Mutating a minibinder against a winged helix-turn-helix regulator

A tryptophan, the only one in the target's sequence, sits on a helix at the site studied here, near leucine and isoleucine side chains and a few charged residues. The target is a winged helix-turn-helix transcriptional regulator from Bacteroidota, possibly one domain of it. Every structure and binding change described here is a computer prediction, not an observation.

Target sequence: MGAAICCVLENGKMRFGELKKSIQGITERMLTLQLRKMEANKLIKRTVYAEVPPRVEYEMTSITRELDPIIKELQAWGEKHRKMMEHT

Starting binder, 73 residues in three helices: MKLFKRLIEEASQDPRIKEILETLLSIFETMAMLAQNEYNNRKKKGEDTEEIKRMIEMLEDTEYTLKEIISSA

A model of the two together, with the target as the first chain:
């Protein structure tokens, strides 16, 4: 569940309902707010297809894909710090 | 530690990078809240919680590092 929106989108484009199902416990309001924040910062791309009803898909931008190894390094540093504090 | 120092430097020089880091922190805070809620639900039901506890630890470790970088920039 962690960086779940990013992890789920690693596999390609997804619709809102598919994202909601993939993230256990998230409400529609929470997902909408997070997607808005990510879109505003260019972390995801939102595409609206003119269909009836309209199809909306989300996908990671290229810069967000570059963040994956960075996020893993941040987690590792935090883990190292946590373990250091446990032994002191 | 190279990445830690580089991110502080870049966020200090480019406000857009700092804003991106703050957005990531918001995402991890939201996920940690969801994981904590799920932990509490499983505990009430007597279900296994080991996987969700590890997920909470990972989220909190990432939050800690992001907070340190943002506050230092």
């Amino acid at each position: 569940m962690g960086a779940a929106i990013c992890c789920v989108l690693e596999n390609g484009k997804m619709r809102f309902g598919e994202l909601k199902k993939s993230i256990q416990g998230i409400t529609e309001r929470m997902l909408t707010l997070q997607l808005r924040k990510m879109e505003a910062n260019k972390l995801i791309k939102r595409t609206v297809y003119a269909e009836v009803p309209p199809r909306v898909e989300y996908e990671m931008t290229s810069i967000t894909r570059e963040l994956d190894p960075i996020i893993k390094e941040l987690q590792a540093w935090g883990e190292k710090h946590r373990k250091m504090m446990e032994h002191t | 530690m190279k990445l830690f120092k580089r991110l502080i430097e870049e966020a200090s020089q480019d406000p857009r990078i700092k804003e991106i880091l703050e957005t990531l922190l918001s995402i991890f805070e939201t996920m940690a809240m969801l994981a904590q809620n799920e932990y509490n639900n499983r505990k009430k039901k007597g279900e296994d919680t080991e996987e969700i506890k590890r997920m909470i630890e990972m989220l909190e470790d990432t939050e800690y590092t992001l907070k340190e970088i943002i506050s230092s920039a």

At the start, binder helices 1 and 3 flank that tryptophan, target W77, while helix 2 runs from target N41 to the loop around target G25. Each variant is compared with the template, the best design so far. Mutations always refer to the binder.

The L3Q+L24V+R42Y variant is predicted to gain affinity, and becomes the template. In helix 1, Q3 gives up the leucine's packing against target I70 and E73, but neighboring binder F4 gains contact with target E73 and L74. Neither V24 nor Y42 holds a steady contact. Better seating of F4 may explain the gain, though no single mutation can be credited.

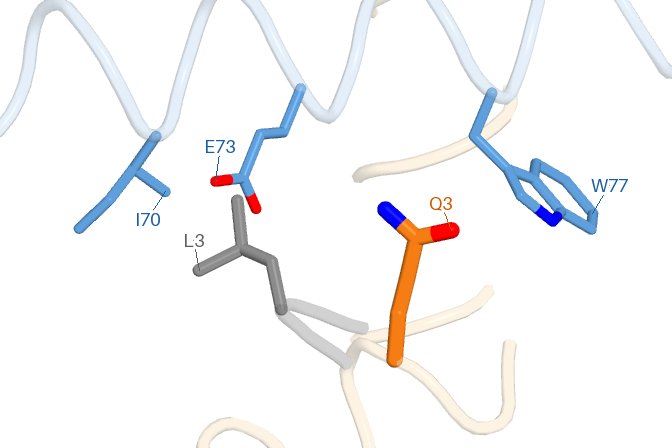
L3Q beside target I70, E73 and W77, with the old side chain gray, the new one orange and target residues blue. Only one of the repeated predictions is pictured each time, with dashes for its possible hydrogen bonds; the description keeps to bonds found in a majority of the models.

For predicted binding, R6A+F28H+D61G is beneficial, and it is carried forward. Position 6 makes no steady contact, and H28 only grazes target I71, where phenylalanine packed. G61, in helix 3, loses the salt bridge to target R82. However, binder E60 now pairs with that arginine, R54 pairs with target E79, and V24 settles against target I71, which may outweigh the losses.

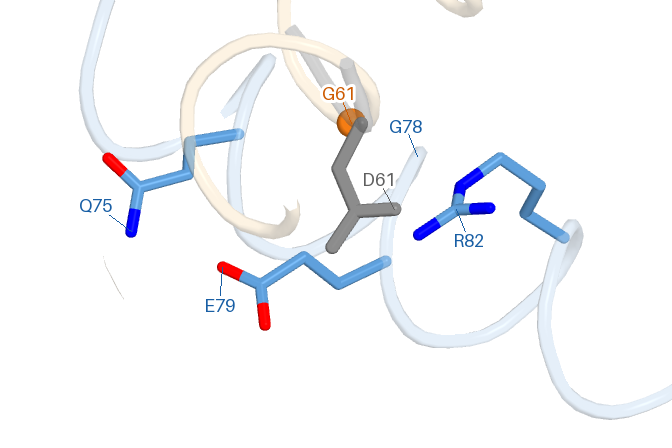
D61G with target Q75, G78, E79 and R82.

As a variant of the template, E19S+T65S is a stronger binder in the model, and replaces it. In helix 2, the short S19 hydrogen-bonds to target N41, which glutamate hardly reached. S65 loses contact with target W77 but keeps its hydrogen bonding to the backbone of target L74 and G78, while binder I69 gains contact with L74. Small hydroxyl side chains seem to suit both spots.

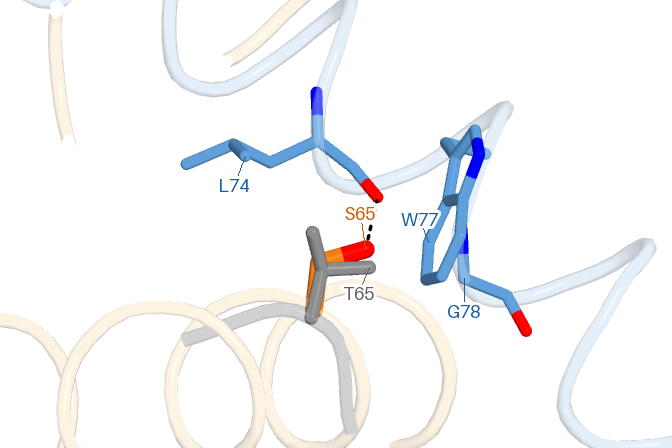
T65S with target L74, W77 and G78.

R16L+H28F is expected to weaken binding greatly, and the template stands. The model cannot place this variant reliably. R16 and H28, both in helix 2, only brushed target N41 and I71, and the starting design accommodated F28, so the contacts do not explain the result.

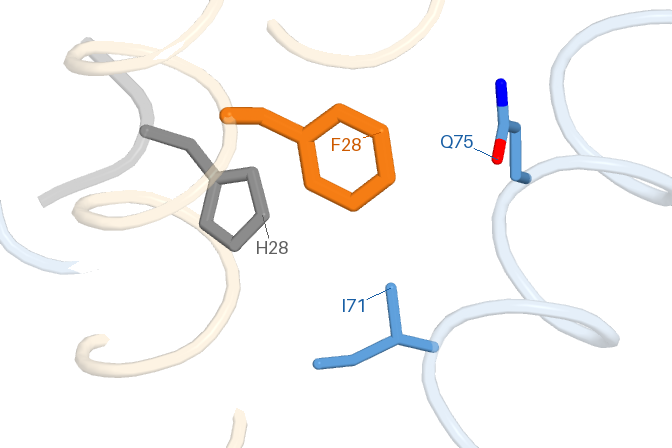
H28F with target I71 and Q75.

Introducing I20E+L66A sharply lowers predicted affinity and leaves no dependable binding mode. In the template, I20 rests against target N41 and L66 against target L74. Glutamate puts a charge where a hydrocarbon fitted, and alanine shortens a hydrophobic contact; either could be responsible.

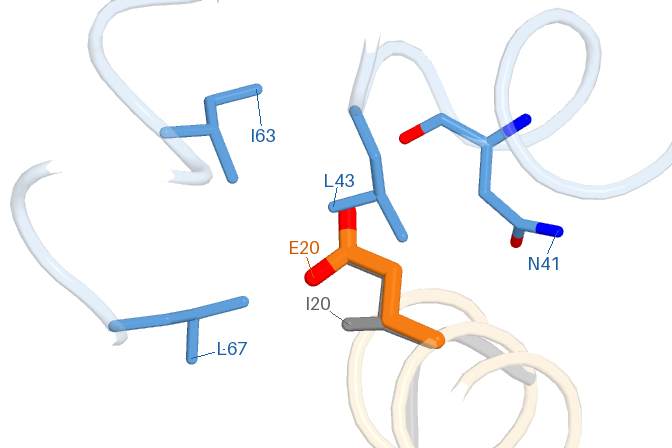
I20E, laid onto the earlier design's pose, with target N41, L43, I63 and L67.

The L34F+L66M variant is predicted to lose much of its affinity, again without a trustworthy placement. Binder L34 had fitted against target G25, I26 and M30, where a rigid ring may be too bulky. Methionine also replaces the branched leucine beside target L74 with a more flexible chain.

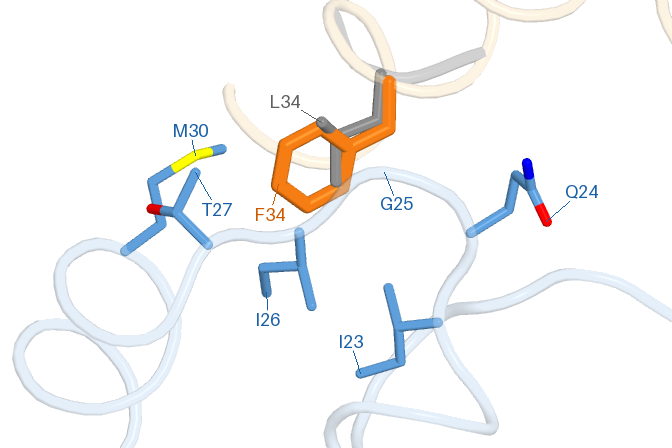
L34F, laid onto the earlier design's pose, with target I23, G25, I26 and M30.

M31D+E38R+G61D is beneficial for computed binding and gives the next template. D31 trades methionine's packing against target A4 and I23 for a hydrogen bond to the A4 backbone, plausibly because a carboxylate suits an exposed backbone amide. R38 lies against target Q24, as glutamate did. D61 regains its salt bridge to target R82 and contacts Q75, G78 and E79 on the same helix. Binder S26 and T30 lose their hydrogen bonds to target Q34. Position 61 has now changed in both directions within improved variants, a reminder that a combined result does not grade each mutation.

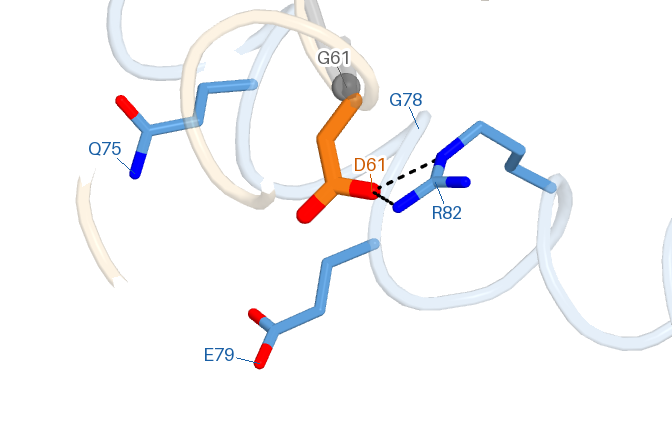
G61D with target Q75, G78, E79 and R82.

Relative to this template, R38H+T62M+E68M is predicted to be a far weaker binder, and is dropped. The contacts look richer: H38 hydrogen-bonds to the backbone of target Q24, M62 reaches beyond target Q75 to I71 and L74, and M68 keeps contact with target W77. Yet binder E60 loses its salt bridge to target R82. The longer side chain at 62 may displace helix 3, although the contacts hardly account for so large a drop.

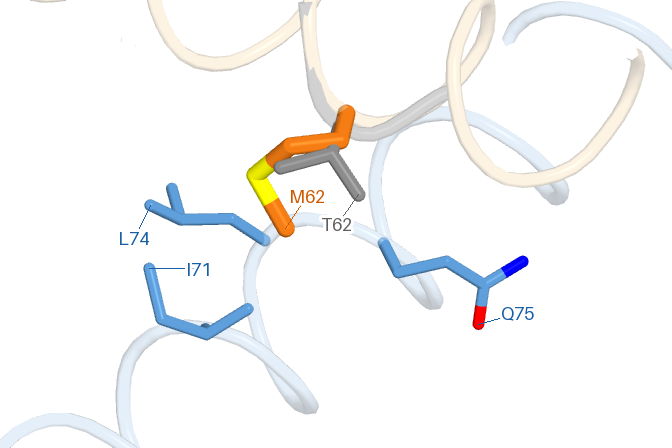
T62M with target I71, L74 and Q75.

M1S+Q3L is expected to improve binding, and both mutations are kept. S1 merely skims target W77, while the restored L3 again nestles against target I70 and E73. Leucine suits the hydrocarbon surface of an isoleucine, so it is the likelier contributor, and the earlier gain may have come despite L3Q.

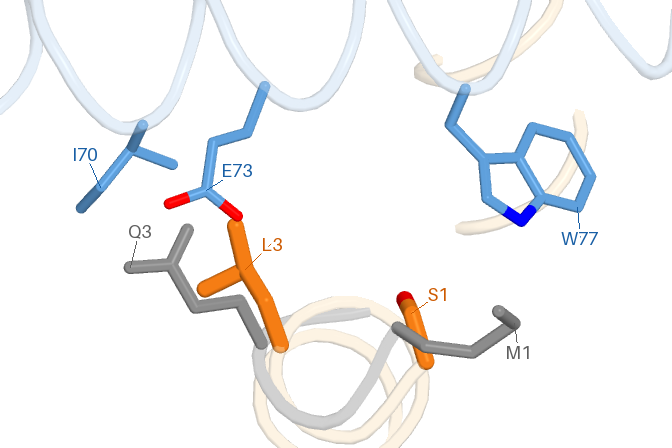
Q3L and M1S with target I70, E73 and W77.

Introducing L7F+Y64F+L66S greatly lowers computed affinity, and no reliable complex emerges. Binder L7 and L66 both leaned on target L74; one now grows and the other becomes small and polar. Y64, which lay along target W77, H81 and R82, loses its hydroxyl. Disturbed packing around target L74 is a plausible cause.

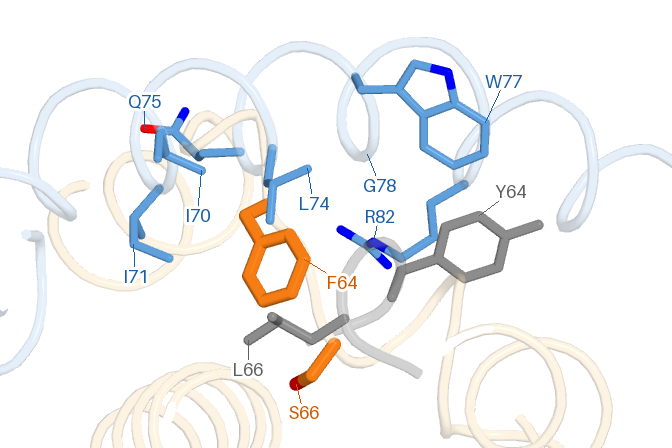
Y64F and L66S, laid onto the earlier design's pose, with target L74, W77 and R82.

The T23Q+V24I variant is predicted to suffer a large loss of affinity. T23 hydrogen-bonded to target N41 and fitted against target K37 and M38, whereas Q23 only rests against N41. I24 still meets target I71, but binder S19 and I20 lose their hold on target N41. Larger side chains probably push this stretch of helix 2 away.

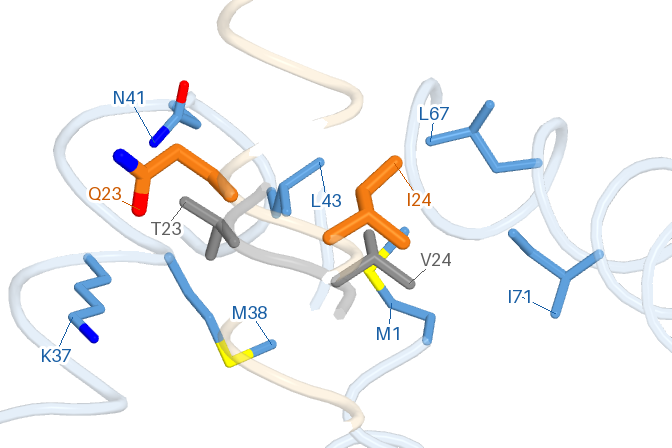
T23Q and V24I with target K37, M38, N41 and I71.

For modelled binding, F4L+D31M+M33V is detrimental. L4 keeps contact with target W77 but no longer reaches L74. M31 exchanges the backbone hydrogen bond for packing against target A4 and I23, and the shorter V33 loses target M30. The outcome fits a preference for aspartate at 31, but lost reach at the other positions could equally explain it.

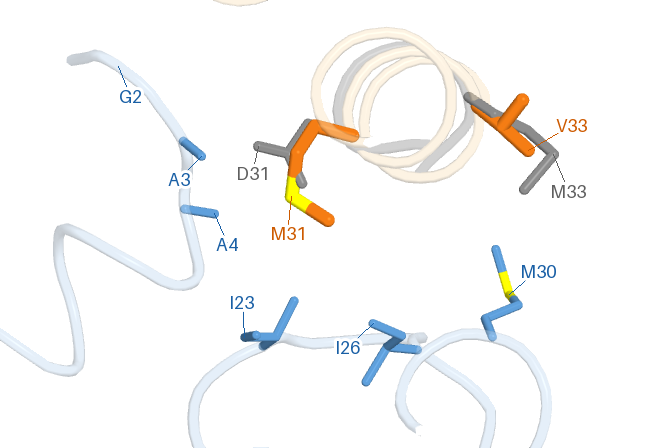
D31M and M33V with target A4, I23 and M30.

Compared with the template, I27Q+Y64Q+S65Q is a weaker binder in the prediction. Q27 keeps target M38 but loses Q34. Q64 only grazes target H81, giving up the broad contact of an aromatic ring. Q65 touches target L74, W77 and G78 without serine's backbone hydrogen bonding. Glycine leaves the target helix open at G78, which seems to favor a short side chain approaching closely.

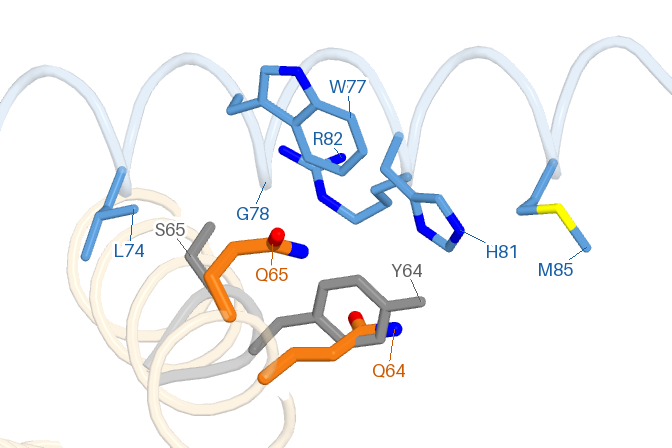
S65Q and Y64Q with target L74, W77, G78 and H81.

T30V+E60I+L66M is expected to weaken binding. V30 gains packing against target Q34, but I60 cannot form the salt bridge to target R82, and M66 only brushes target L74. Those losses probably outweigh the gain. Because M66 still permits a modelled complex here, the earlier loss of placement with L34F+L66M may owe more to the phenylalanine.

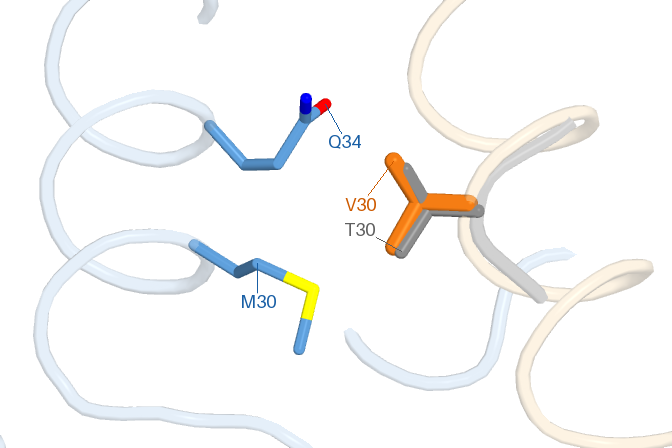
T30V with target M30 and Q34.

Introducing T30L+L34T+E60D lowers predicted affinity. L30 reaches target I5 and I26, but the smaller T34 loses leucine's fit against target G25 and I26. D60 keeps the negative charge yet no longer forms a salt bridge with target R82. Being one carbon shorter, it suggests that reach matters as well as charge.

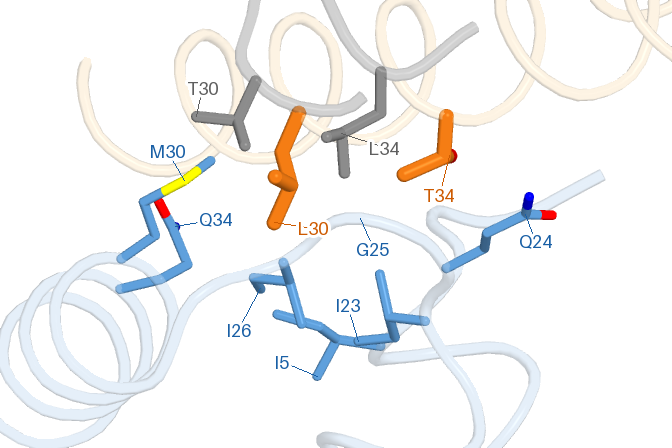
L34T and T30L with target I5, G25, I26 and M30.

The L59F+E60P variant is predicted to lose affinity heavily. L59 scarcely met target G2, and F59 finds no steady partner. P60 removes the salt bridge to target R82 and, lacking a backbone amide hydrogen, may distort helix 3. That could help explain a larger loss than in the variants carrying I60 or D60.

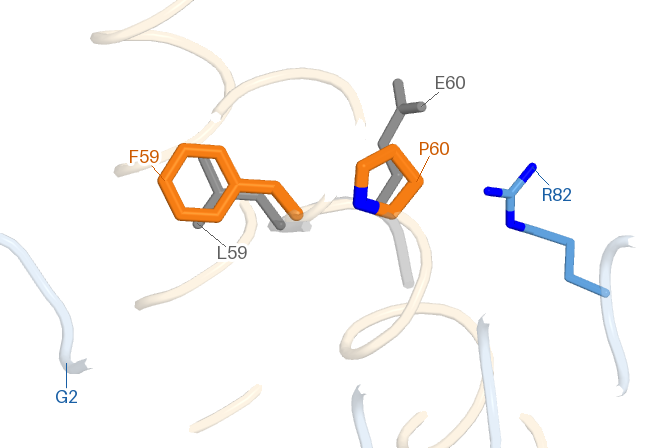
E60P and L59F with target G2 and R82.

For computed binding, I20A+H28N+L34T is strongly detrimental. A20 loses target N41 and L43, and N28 loses the contact that histidine had with target M1. T34 retains target G25 and I26 this time, but binder S19 and T23 also shed contacts. The damage clusters around position 20, suggesting that isoleucine's bulk supports this end of helix 2.

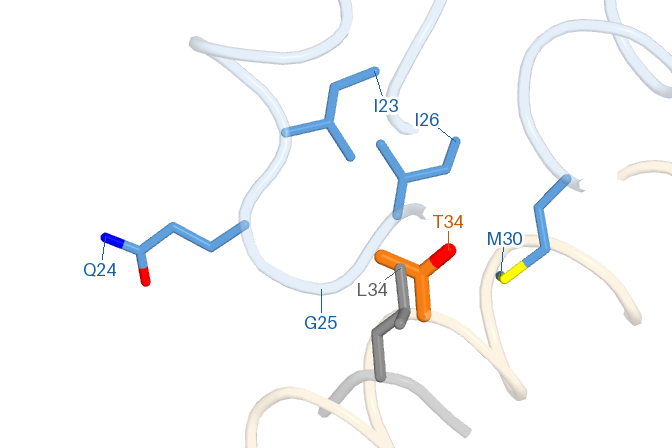
L34T with target G25, I26 and M30.

The best design overall is therefore the template produced by M1S+Q3L. It differs from the start by M1S+R6A+E19S+L24V+F28H+M31D+E38R+R42Y+T65S and is predicted to bind far better, with a confidently modelled interface.

Final sequence: SKLFKALIEEASQDPRIKSILETVLSIHETDAMLAQNRYNNYKKKGEDTEEIKRMIEMLEDTEYSLKEIISSA

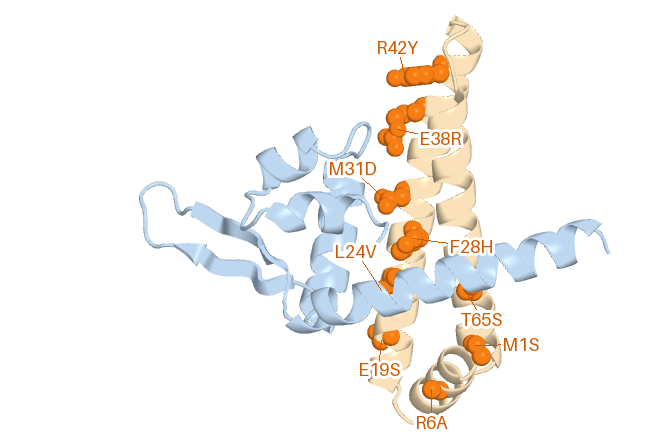
The final complex, with the target pale blue, the binder pale orange and side chains that differ from the start as orange spheres.

Since mutations were always combined, the preferences of this target remain inferences. The predictions favor hydrophobic cover around target I70, L74 and W77, supplied by binder L3, F4, L7, L66 and I69, with the aromatic Y64 alongside. They favor a small hydroxyl at binder position 65 to meet the target backbone, and the acidic pair E60 and D61 facing target R82.

Along binder helix 2, the predictions favor compact S19 and T23 for hydrogen bonding to target N41, branched hydrophobic residues at 20, 24 and 27, and M33 against target M30. Binder D31 suits the backbone of target A4, and L34 fits the loop at target G25 and I26.

They argue against shrinking or charging binder I20, replacing L34 or L66, lengthening residues 23, 62 or 65, giving up the charge or reach of E60, and putting proline in helix 3. Extra contacts alone are a poor guide, as several variants gain some while their predicted binding falls.